# Mutating an antibody Fv against an AsnC family regulator

The target was an AsnC family transcriptional regulator from Thermoprotei, possibly a single domain of it: MAAQETVVAYVILVVSVGQEYRILEEIKKLKEVKDAHIVYGEYDIIAQVEVDSIKKLENVIRSIRNIKGVLRSITLICSG

The starting binder was an antibody Fv: VH: QITLKESGPTLVKPTQTLTLTCTFSGFSLSTDPVIVSWIRQPPGKALEWLASIYKDDLKVYNPSLKSRLTVTKDTSKNQVVLTMTNMDPVDTATYYCARLDETGFAYWGQGTLVTVSS VL: DIQMTQSPSSLSTSVGDRVTITCRASQDIEYAVAWYQQKPGKAPKLLIYDADDLQSGVASRFSGSGSGTDFTFTISSLQPEDVATYFCQQFAKRPLTFGQGTKLEIK

Predicted starting complex, target first:
């Protein structure tokens, strides 16, 4: 049987201005989030997510999008 | 109790540099997850956001004014300083410092009217 | 930049009347709008944030609604102390931008 592959994704967020600090801390509490930063430019936060299935990725993305103040998200799945 | 107060000159001649100080109390820019901003309001006109400074010393400026603005902080004095170069009569406005938090601009200074005139 | 356009620019109405002010964003800002009250010679006072959340200490006659590009601010029953200028502000994207204001008077 083939080994189960880790799915790595980067989630890029637009958030309400003024809410960046709280949203960053809430994202960092998610076990699947391995790193996260407030960033400069057109986007506000970037998070690195690692899971063992696409289904779990969808669940993590949903959890992130449900944080109040997250206005938009873009998910970039890394090629393996 | 959270307070902010603007201080500086009220009359400035064209081409001069304006320096305004915001002195605040009841919070710390070294520890609290808040943002201090400068906002101005020309008489009878809409508010215009000028600049913000974060606790981690990130500084962001209104792009239309970026070449003229500098914002700095002194956390030991609970102060934020705005410098605006090359003042013009169109820059006549009430200048506010305000604290941005999760609900928006909930705390404002009283404002200081700066008149730019020969 | 996101432009915030308010309507009407001024309004004269009676104590007890329902007041409605609208704000349109030039692009989708989801719910990232706040509403402020400003009396002459005073700093703005935050009333509503996140489109419909009432700020602590603000009277319940004030409310907000809307999402996307169209937002509404309502005073359910106008009181004498509500004479002021009201304006919206978006916080979805820098530069932060404000509506031009609606001057509210009692006739």
């Amino acid at each position: 049987m083939a080994a189960q592959e880790t799915v790595v994704a980067y989630v890029i967020l637009v958030v309400s201005v003024g809410q960046e600090y709280r949203i960053l801390e809430e994202i960092k509490k998610l076990k699947e989030v391995k790193d996260a930063h407030i960033v400069y430019g057109e986007y506000d936060i970037i998070a690195q997510v690692e899971v063992d299935s696409i289904k779990k990725l969808e669940n993590v993305i949903r959890s992130i999008r449900n944080i109040k103040g997250v206005l938009r998200s873009i998910t970039l799945i890394c090629s393996g | 109790q959270i307070t902010l107060k603007e201080s500086g000159p009220t009359l400035v001649k064209p081409t001069q540099t304006l320096t305004l100080t915001c002195t605040f109390s009841g919070f710390s820019l070294s520890t609290d997850p808040v943002i201090v901003s400068w906002i101005r309001q020309p008489p009878g006109k809409a508010l215009e956001w000028l600049a913000s400074i974060y606790k981690d010393d990130l500084k962001v400026y209104n792009p239309s004014l970026k070449s003229r603005l500098t914002v700095t902080k002194d956390t030991s004095k609970n102060q934020v300083v705005l410098t605006m170069t090359n003042m013009d009569p169109v820059d006549t406005a009430t200048y506010y410092c305000a604290r941005l938090d999760e609900t928006g601009f909930a705390y404002w200074g009283q404002g200081t009217l700066v008149t730019v005139s020969s | 930049d996101i432009q915030m356009t308010q309507s009407p620019s001024s309004l004269s109405t009676s104590v007890g009347d329902r007041v409605t002010i609208t704000c349109r964003a030039s692009q989708d800002i989801e719910y990232a709008v706040a509403w402020y009250q400003q009396k002459p010679g005073k700093a703005p006072k935050l009333l509503i944030y996140d489109a419909d959340d009432l700020q602590s200490g603000v009277a319940s006659r004030f409310s907000g609604s809307g999402s996307g590009t169209d937002f509404t601010f309502t005073i359910s029953s106008l009181q004498p102390e509500d004479v002021a200028t009201y304006f919206c502000q978006q916080f979805a994207k820098r530069p932060l931008t404000f509506g031009q204001g609606t001057k509210l008077e009692i006739k």

Numbering is sequential along each chain, rather than by an antibody scheme. All structures and binding outcomes described here were predicted by a model, and none was measured.

The site on the target comprised a loop (S16, V17, G18), the following helix (Q19 to E25), and patches at I38 to Y40 and K68 to L71. Initially, the heavy chain lay mainly against the helix, while the light chain covered the loop and reached target Q19, E20, K68, G69 and L71.

Round 1. Heavy-chain I35F + L58T was computed to be unfavorable relative to the starting design. In CDR-H1, F35 packed against target G18 and Y21, which isoleucine had only grazed. In CDR-H2, T58 exchanged a faint contact with target Y40 for a hydrogen bond to Y21. However, heavy-chain P33 lost its packing on target Y21, and heavy-chain Y54 and K55 lost hydrogen bonds to target E20 and Y21, suggesting that the new contacts displaced better ones.

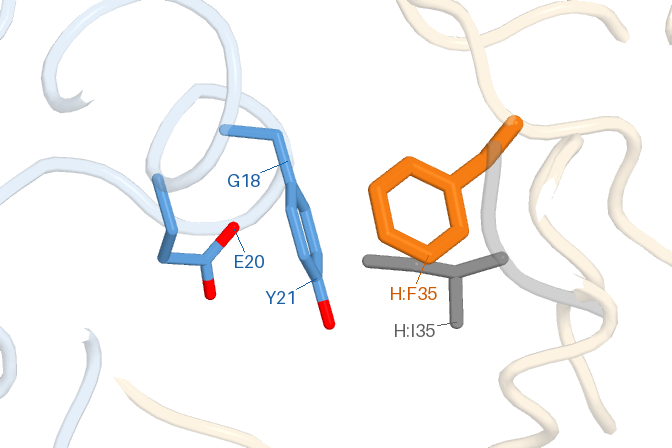
Heavy-chain I35F is shown with target G18, E20 and Y21, with the old side chain gray, the new one orange and target residues blue. Dashes in these pictures mark polar contacts in a single prediction; the text counts only contacts that most of the models share.

Round 2. Computed binding went down with heavy-chain E102I + light-chain R94S. Heavy-chain I102, in CDR-H3, kept the backbone hydrogen bond to target Q19 but could not form glutamate's salt bridge with R22. Light-chain S94, in CDR-L3, gave up the salt bridge to target E20 and most of the contact with V17. Lost charge pairing was a plausible cost, though neither mutation was tested alone.

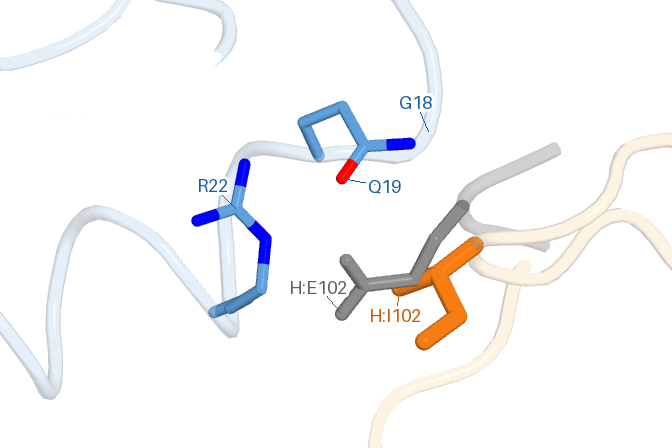
Heavy-chain E102I is shown with target G18, Q19 and R22.

Round 3. Light-chain A92V + L96I, both in CDR-L3, was disfavored by the calculation. V92 firmed up alanine's marginal contact with target L71, and I96 rested on target V17 as leucine had. The penalty may have arisen elsewhere, since heavy-chain E102 stopped packing against target R22 and light-chain D50 lost its hydrogen bond to target Q19.

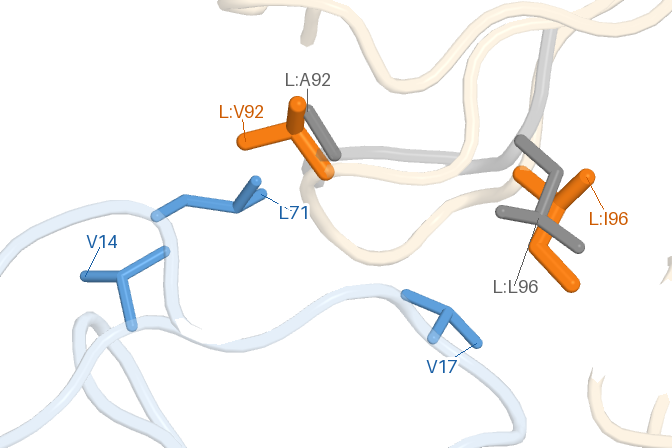
Light-chain A92V + L96I is shown with target V14, V17 and L71.

Round 4. Heavy-chain P33S + D56E left computed binding about the same and was not kept. Serine took over proline's packing on target Y21, while the longer E56, in CDR-H2, turned a glancing contact with that tyrosine into packing and a hydrogen bond. Heavy-chain E102 gained a backbone hydrogen bond with target G18, but light-chain Y31 lost its packing on target L71, perhaps offsetting the gains.

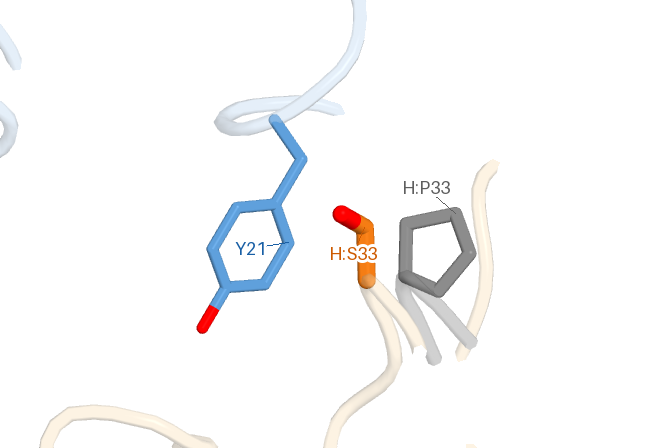
Heavy-chain P33S is shown beside target Y21.

Round 5. Heavy-chain L58I + D101E was computed to be roughly neutral and was set aside. I58 sat more fully against target Y40 than leucine had, while position 101 in CDR-H3 still only skimmed target G18. Heavy-chain I35 also settled onto target G18 and Y21, so added packing did not guarantee a better prediction.

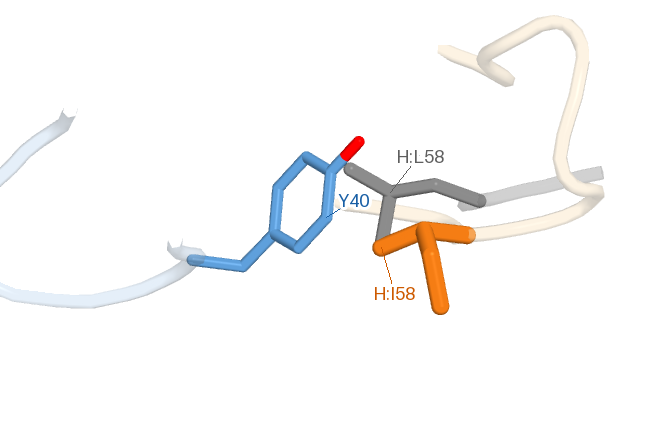
Heavy-chain L58I is shown beside target Y40.

Round 6. With heavy-chain V34Y + light-chain E30Y, computed binding was essentially unchanged, and neither was retained. Heavy-chain Y34 remained at the fringe of target Y21, and light-chain Y30, in CDR-L1, lay against target L71 as glutamate had. Heavy-chain I35 gained packing on target G18 and Y21, while heavy-chain K55 lost its own on Y21. The new rings apparently offered little.

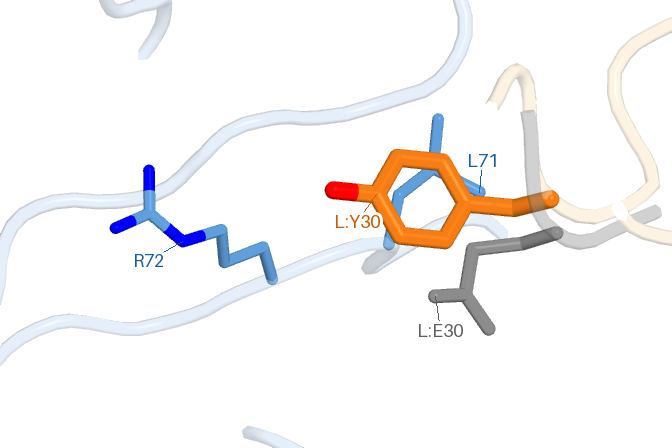
Light-chain E30Y is shown with target L71 and R72.

Round 7. Heavy-chain P33F + Y54L was strongly disfavored by the calculation. F33 preserved packing on target Y21. In CDR-H2, however, Y54 had packed against target E20 and Y21 and hydrogen-bonded to E20, whereas leucine made no lasting contact. Contacts with target Q19 and R22 were also lost, although light-chain Y31 gained a hydrogen bond to the backbone of target V70. Removing the tyrosine's ring and hydroxyl seemed the likelier cause.

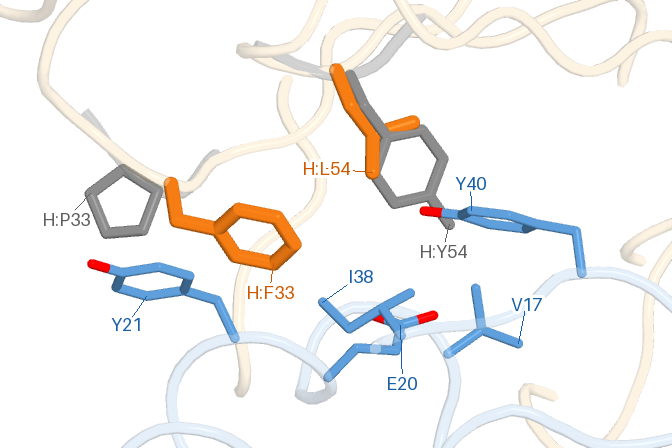
Heavy-chain P33F + Y54L is shown with target V17, E20, Y21, I38 and Y40.

Round 8. Heavy-chain P33Q alone made little difference to computed binding, leaving the starting Fv as the best design so far. Glutamine lay against target Y21 like proline, while heavy-chain K55 lost its packing there. That contact from position 33 evidently did not require a particular side chain.

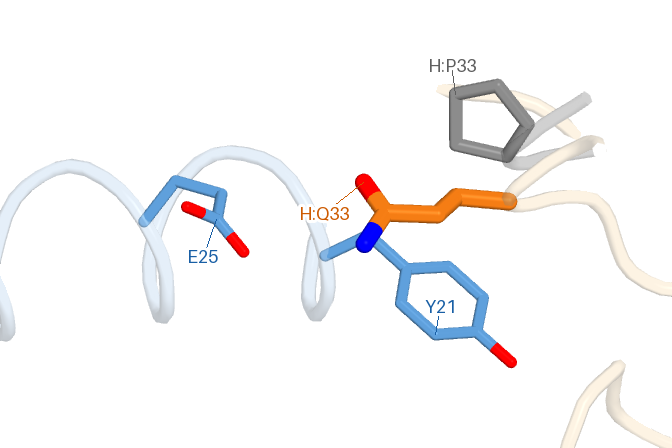
Heavy-chain P33Q is shown with target Y21 and E25.

Round 9. With heavy-chain V60Y + E102P, computed binding went up, and both mutations were carried forward. Y60, in CDR-H2, brushed target V39, Y40 and G41, where valine had made no stable contact. P102 gave up the salt bridge to target R22 but kept packing there, along with the backbone hydrogen bond to Q19. Heavy-chain D56 gained a hydrogen bond to target Y21, and packing appeared at target G18 and K68, although light-chain contacts with target L71 and Q19 were lost. Proline may have steadied CDR-H3, but the credit could not be divided.

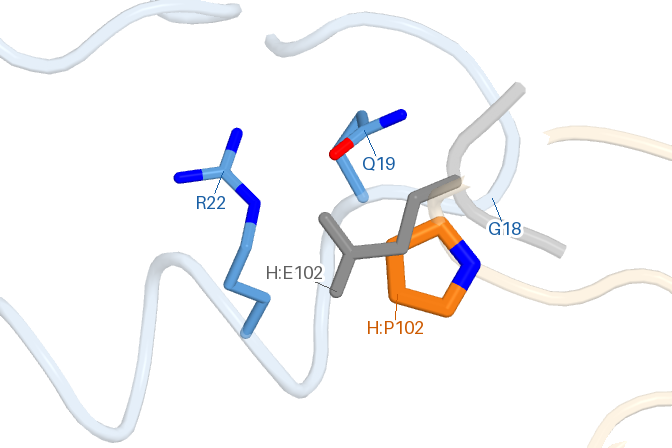
Heavy-chain E102P is shown with target G18, Q19 and R22.

Round 10. Light-chain A32N was computed to be favorable and joined the best design so far. In that design, this CDR-L1 alanine had only grazed target S16, whereas the asparagine formed a hydrogen bond with it. Across the interface, heavy-chain D56 and L58 gained packing on target Y21 and I38, respectively, and heavy-chain K59 gained a backbone hydrogen bond to target Y40. Giving the serine a polar partner may have seated the whole Fv better.

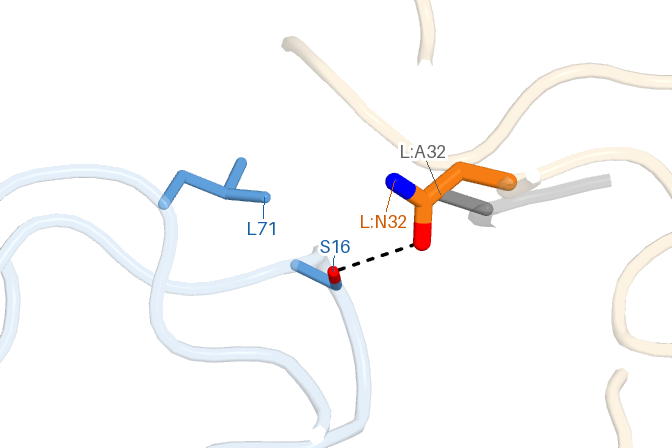
Light-chain A32N is shown with target S16 and L71.

Round 11. Heavy-chain P33Q, tried on this newer background, again left computed binding about level and was not kept. Glutamine maintained the packing on target Y21 and this time hydrogen-bonded to E25. The loss of heavy-chain K55's packing on target Y21 may have cancelled that gain.

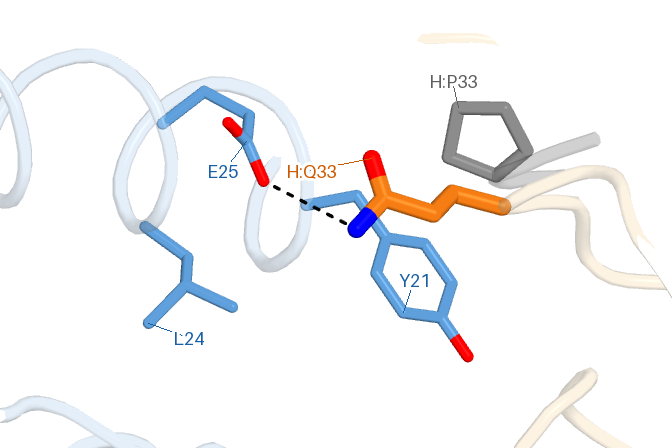
Heavy-chain P33Q is shown with target Y21, L24 and E25.

Round 12. Heavy-chain D56S + P102A was computed to be unfavorable. D56 had packed against target Y21 and made a backbone hydrogen bond to it, but the smaller serine scarcely reached it. A102 retained the backbone hydrogen bond to target Q19. Heavy-chain L58 and K59 also lost their contacts with target I38 and Y40, respectively. A looser fit around target Y21, a more flexible CDR-H3, or both could have been responsible.

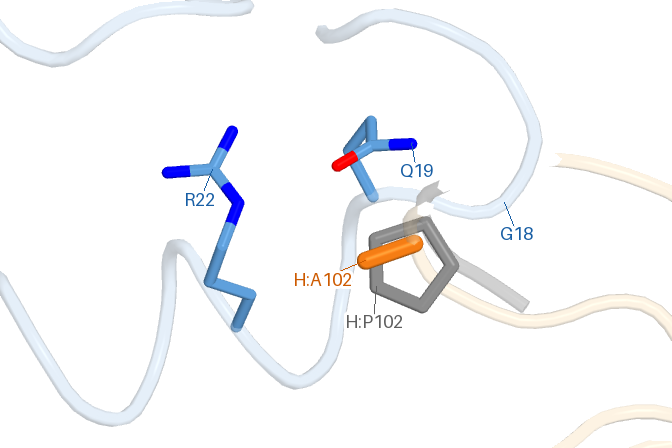
Heavy-chain P102A is shown with target G18, Q19 and R22.

Round 13. Heavy-chain P33Q + light-chain A92L was favored by the calculation, and both were kept. Heavy-chain Q33 stayed against target Y21 and added packing and a hydrogen bond with E25. Light-chain L92 packed against target L71, which alanine had hardly reached. Heavy-chain I35 replaced K55 in packing on target Y21, and heavy-chain L100 lost its packing on target V17. Because P33Q alone had been neutral on this background, the leucine's hydrophobic contact probably made the difference, possibly in cooperation with the glutamine.

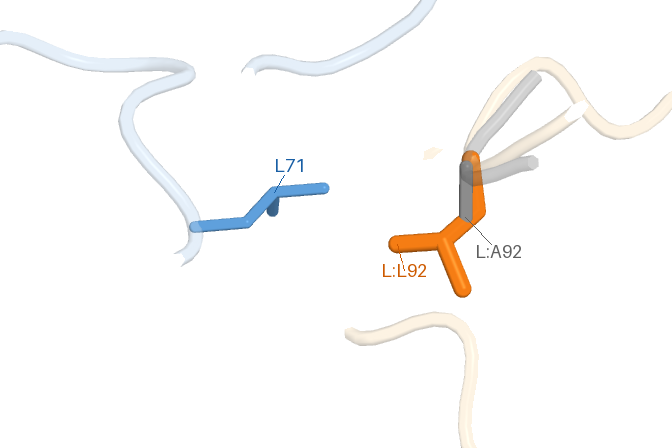
Light-chain A92L is shown beside target L71.

Round 14. Heavy-chain D56M + L100Y sent computed binding down. Methionine lost aspartate's hydrogen bonds to target Y21 and nearly all its packing there, and heavy-chain L58 came away from target I38. Y100, in CDR-H3, kept leucine's contact with target G18 and added a hydrogen bond to the backbone of V17. As in round 12, the losses pointed toward position 56, though the bulkier tyrosine could not be cleared.

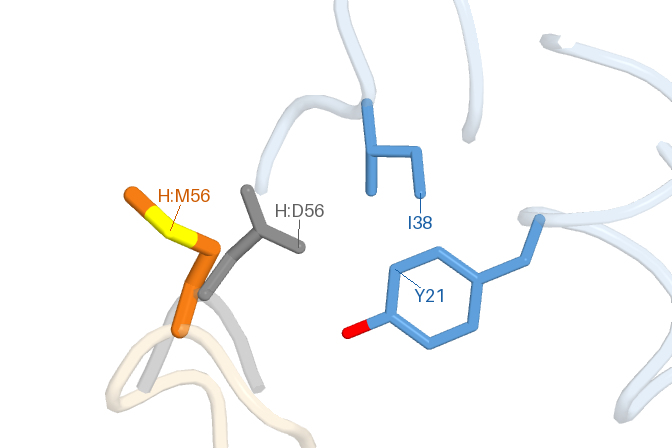
Heavy-chain D56M is shown with target Y21 and I38.

Round 15. Heavy-chain V34I + Y54R was computed to be highly unfavorable. I34, like valine, made only slight contact with target Y21. R54 packed against target Y21 and I38 but lost tyrosine's hydrogen bond and packing with E20, forming no salt bridge despite its charge. Heavy-chain Q33 also let go of target E25, and heavy-chain I35 of target G18. Together with round 7, this suggested a specific need for the tyrosine.

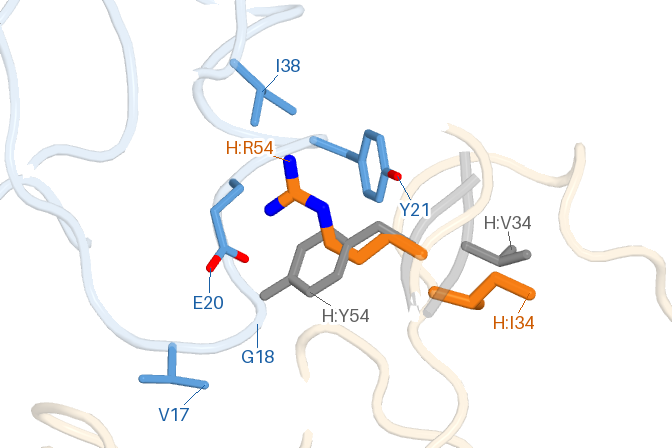
Heavy-chain V34I + Y54R is shown with target V17, G18, E20, Y21 and I38.

The best design overall came from round 13 and carried heavy-chain P33Q + V60Y + E102P and light-chain A32N + A92L. It was computed to be far more favorable than the start, and its interface was predicted with confidence.

Its sequence was: VH: QITLKESGPTLVKPTQTLTLTCTFSGFSLSTDQVIVSWIRQPPGKALEWLASIYKDDLKYYNPSLKSRLTVTKDTSKNQVVLTMTNMDPVDTATYYCARLDPTGFAYWGQGTLVTVSS VL: DIQMTQSPSSLSTSVGDRVTITCRASQDIEYNVAWYQQKPGKAPKLLIYDADDLQSGVASRFSGSGSGTDFTFTISSLQPEDVATYFCQQFLKRPLTFGQGTKLEIK

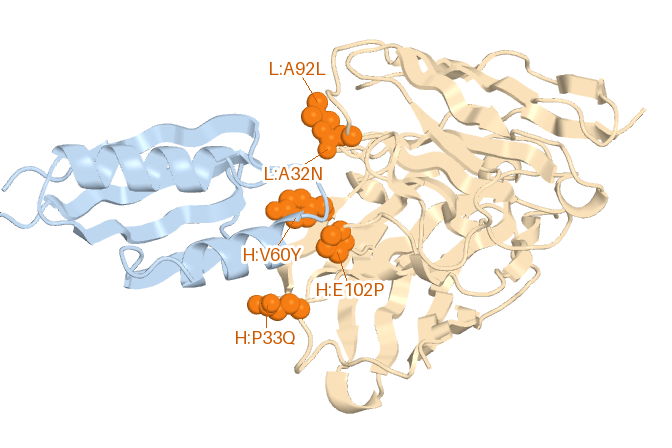
The final complex is shown with the target pale blue, the binder pale orange and side chains that differ from the start as orange spheres.

Along the target helix, the predictions favored a tyrosine at heavy-chain 54, engaging target E20 and Y21, and an acidic residue at heavy-chain 56, hydrogen-bonding to target Y21. Heavy-chain 33 was more permissive, with glutamine able to reach target E25. Proline at heavy-chain 102, beside target Q19 and R22, was favored together with tyrosine at heavy-chain 60, even at the cost of a salt bridge.

At the target loop, the clearest preference was for asparagine at light-chain 32 as a polar partner for target S16. Target L71 appeared to suit leucine at light-chain 92, whereas valine, paired with light-chain L96I, was disfavored. Light-chain F91, R94 and L96 held target V17, with salt bridges from light-chain R94 to target E20 and from light-chain D50 and D53 to target K68, although F91, D50 and D53 were never varied.

The predictions argued most strongly against replacing heavy-chain Y54, and also against serine or methionine at heavy-chain 56, phenylalanine at heavy-chain 35 and serine at light-chain 94, though each warning rested on paired mutations. Overall, they favored filling out marginal contacts while preserving the network around target E20 and Y21.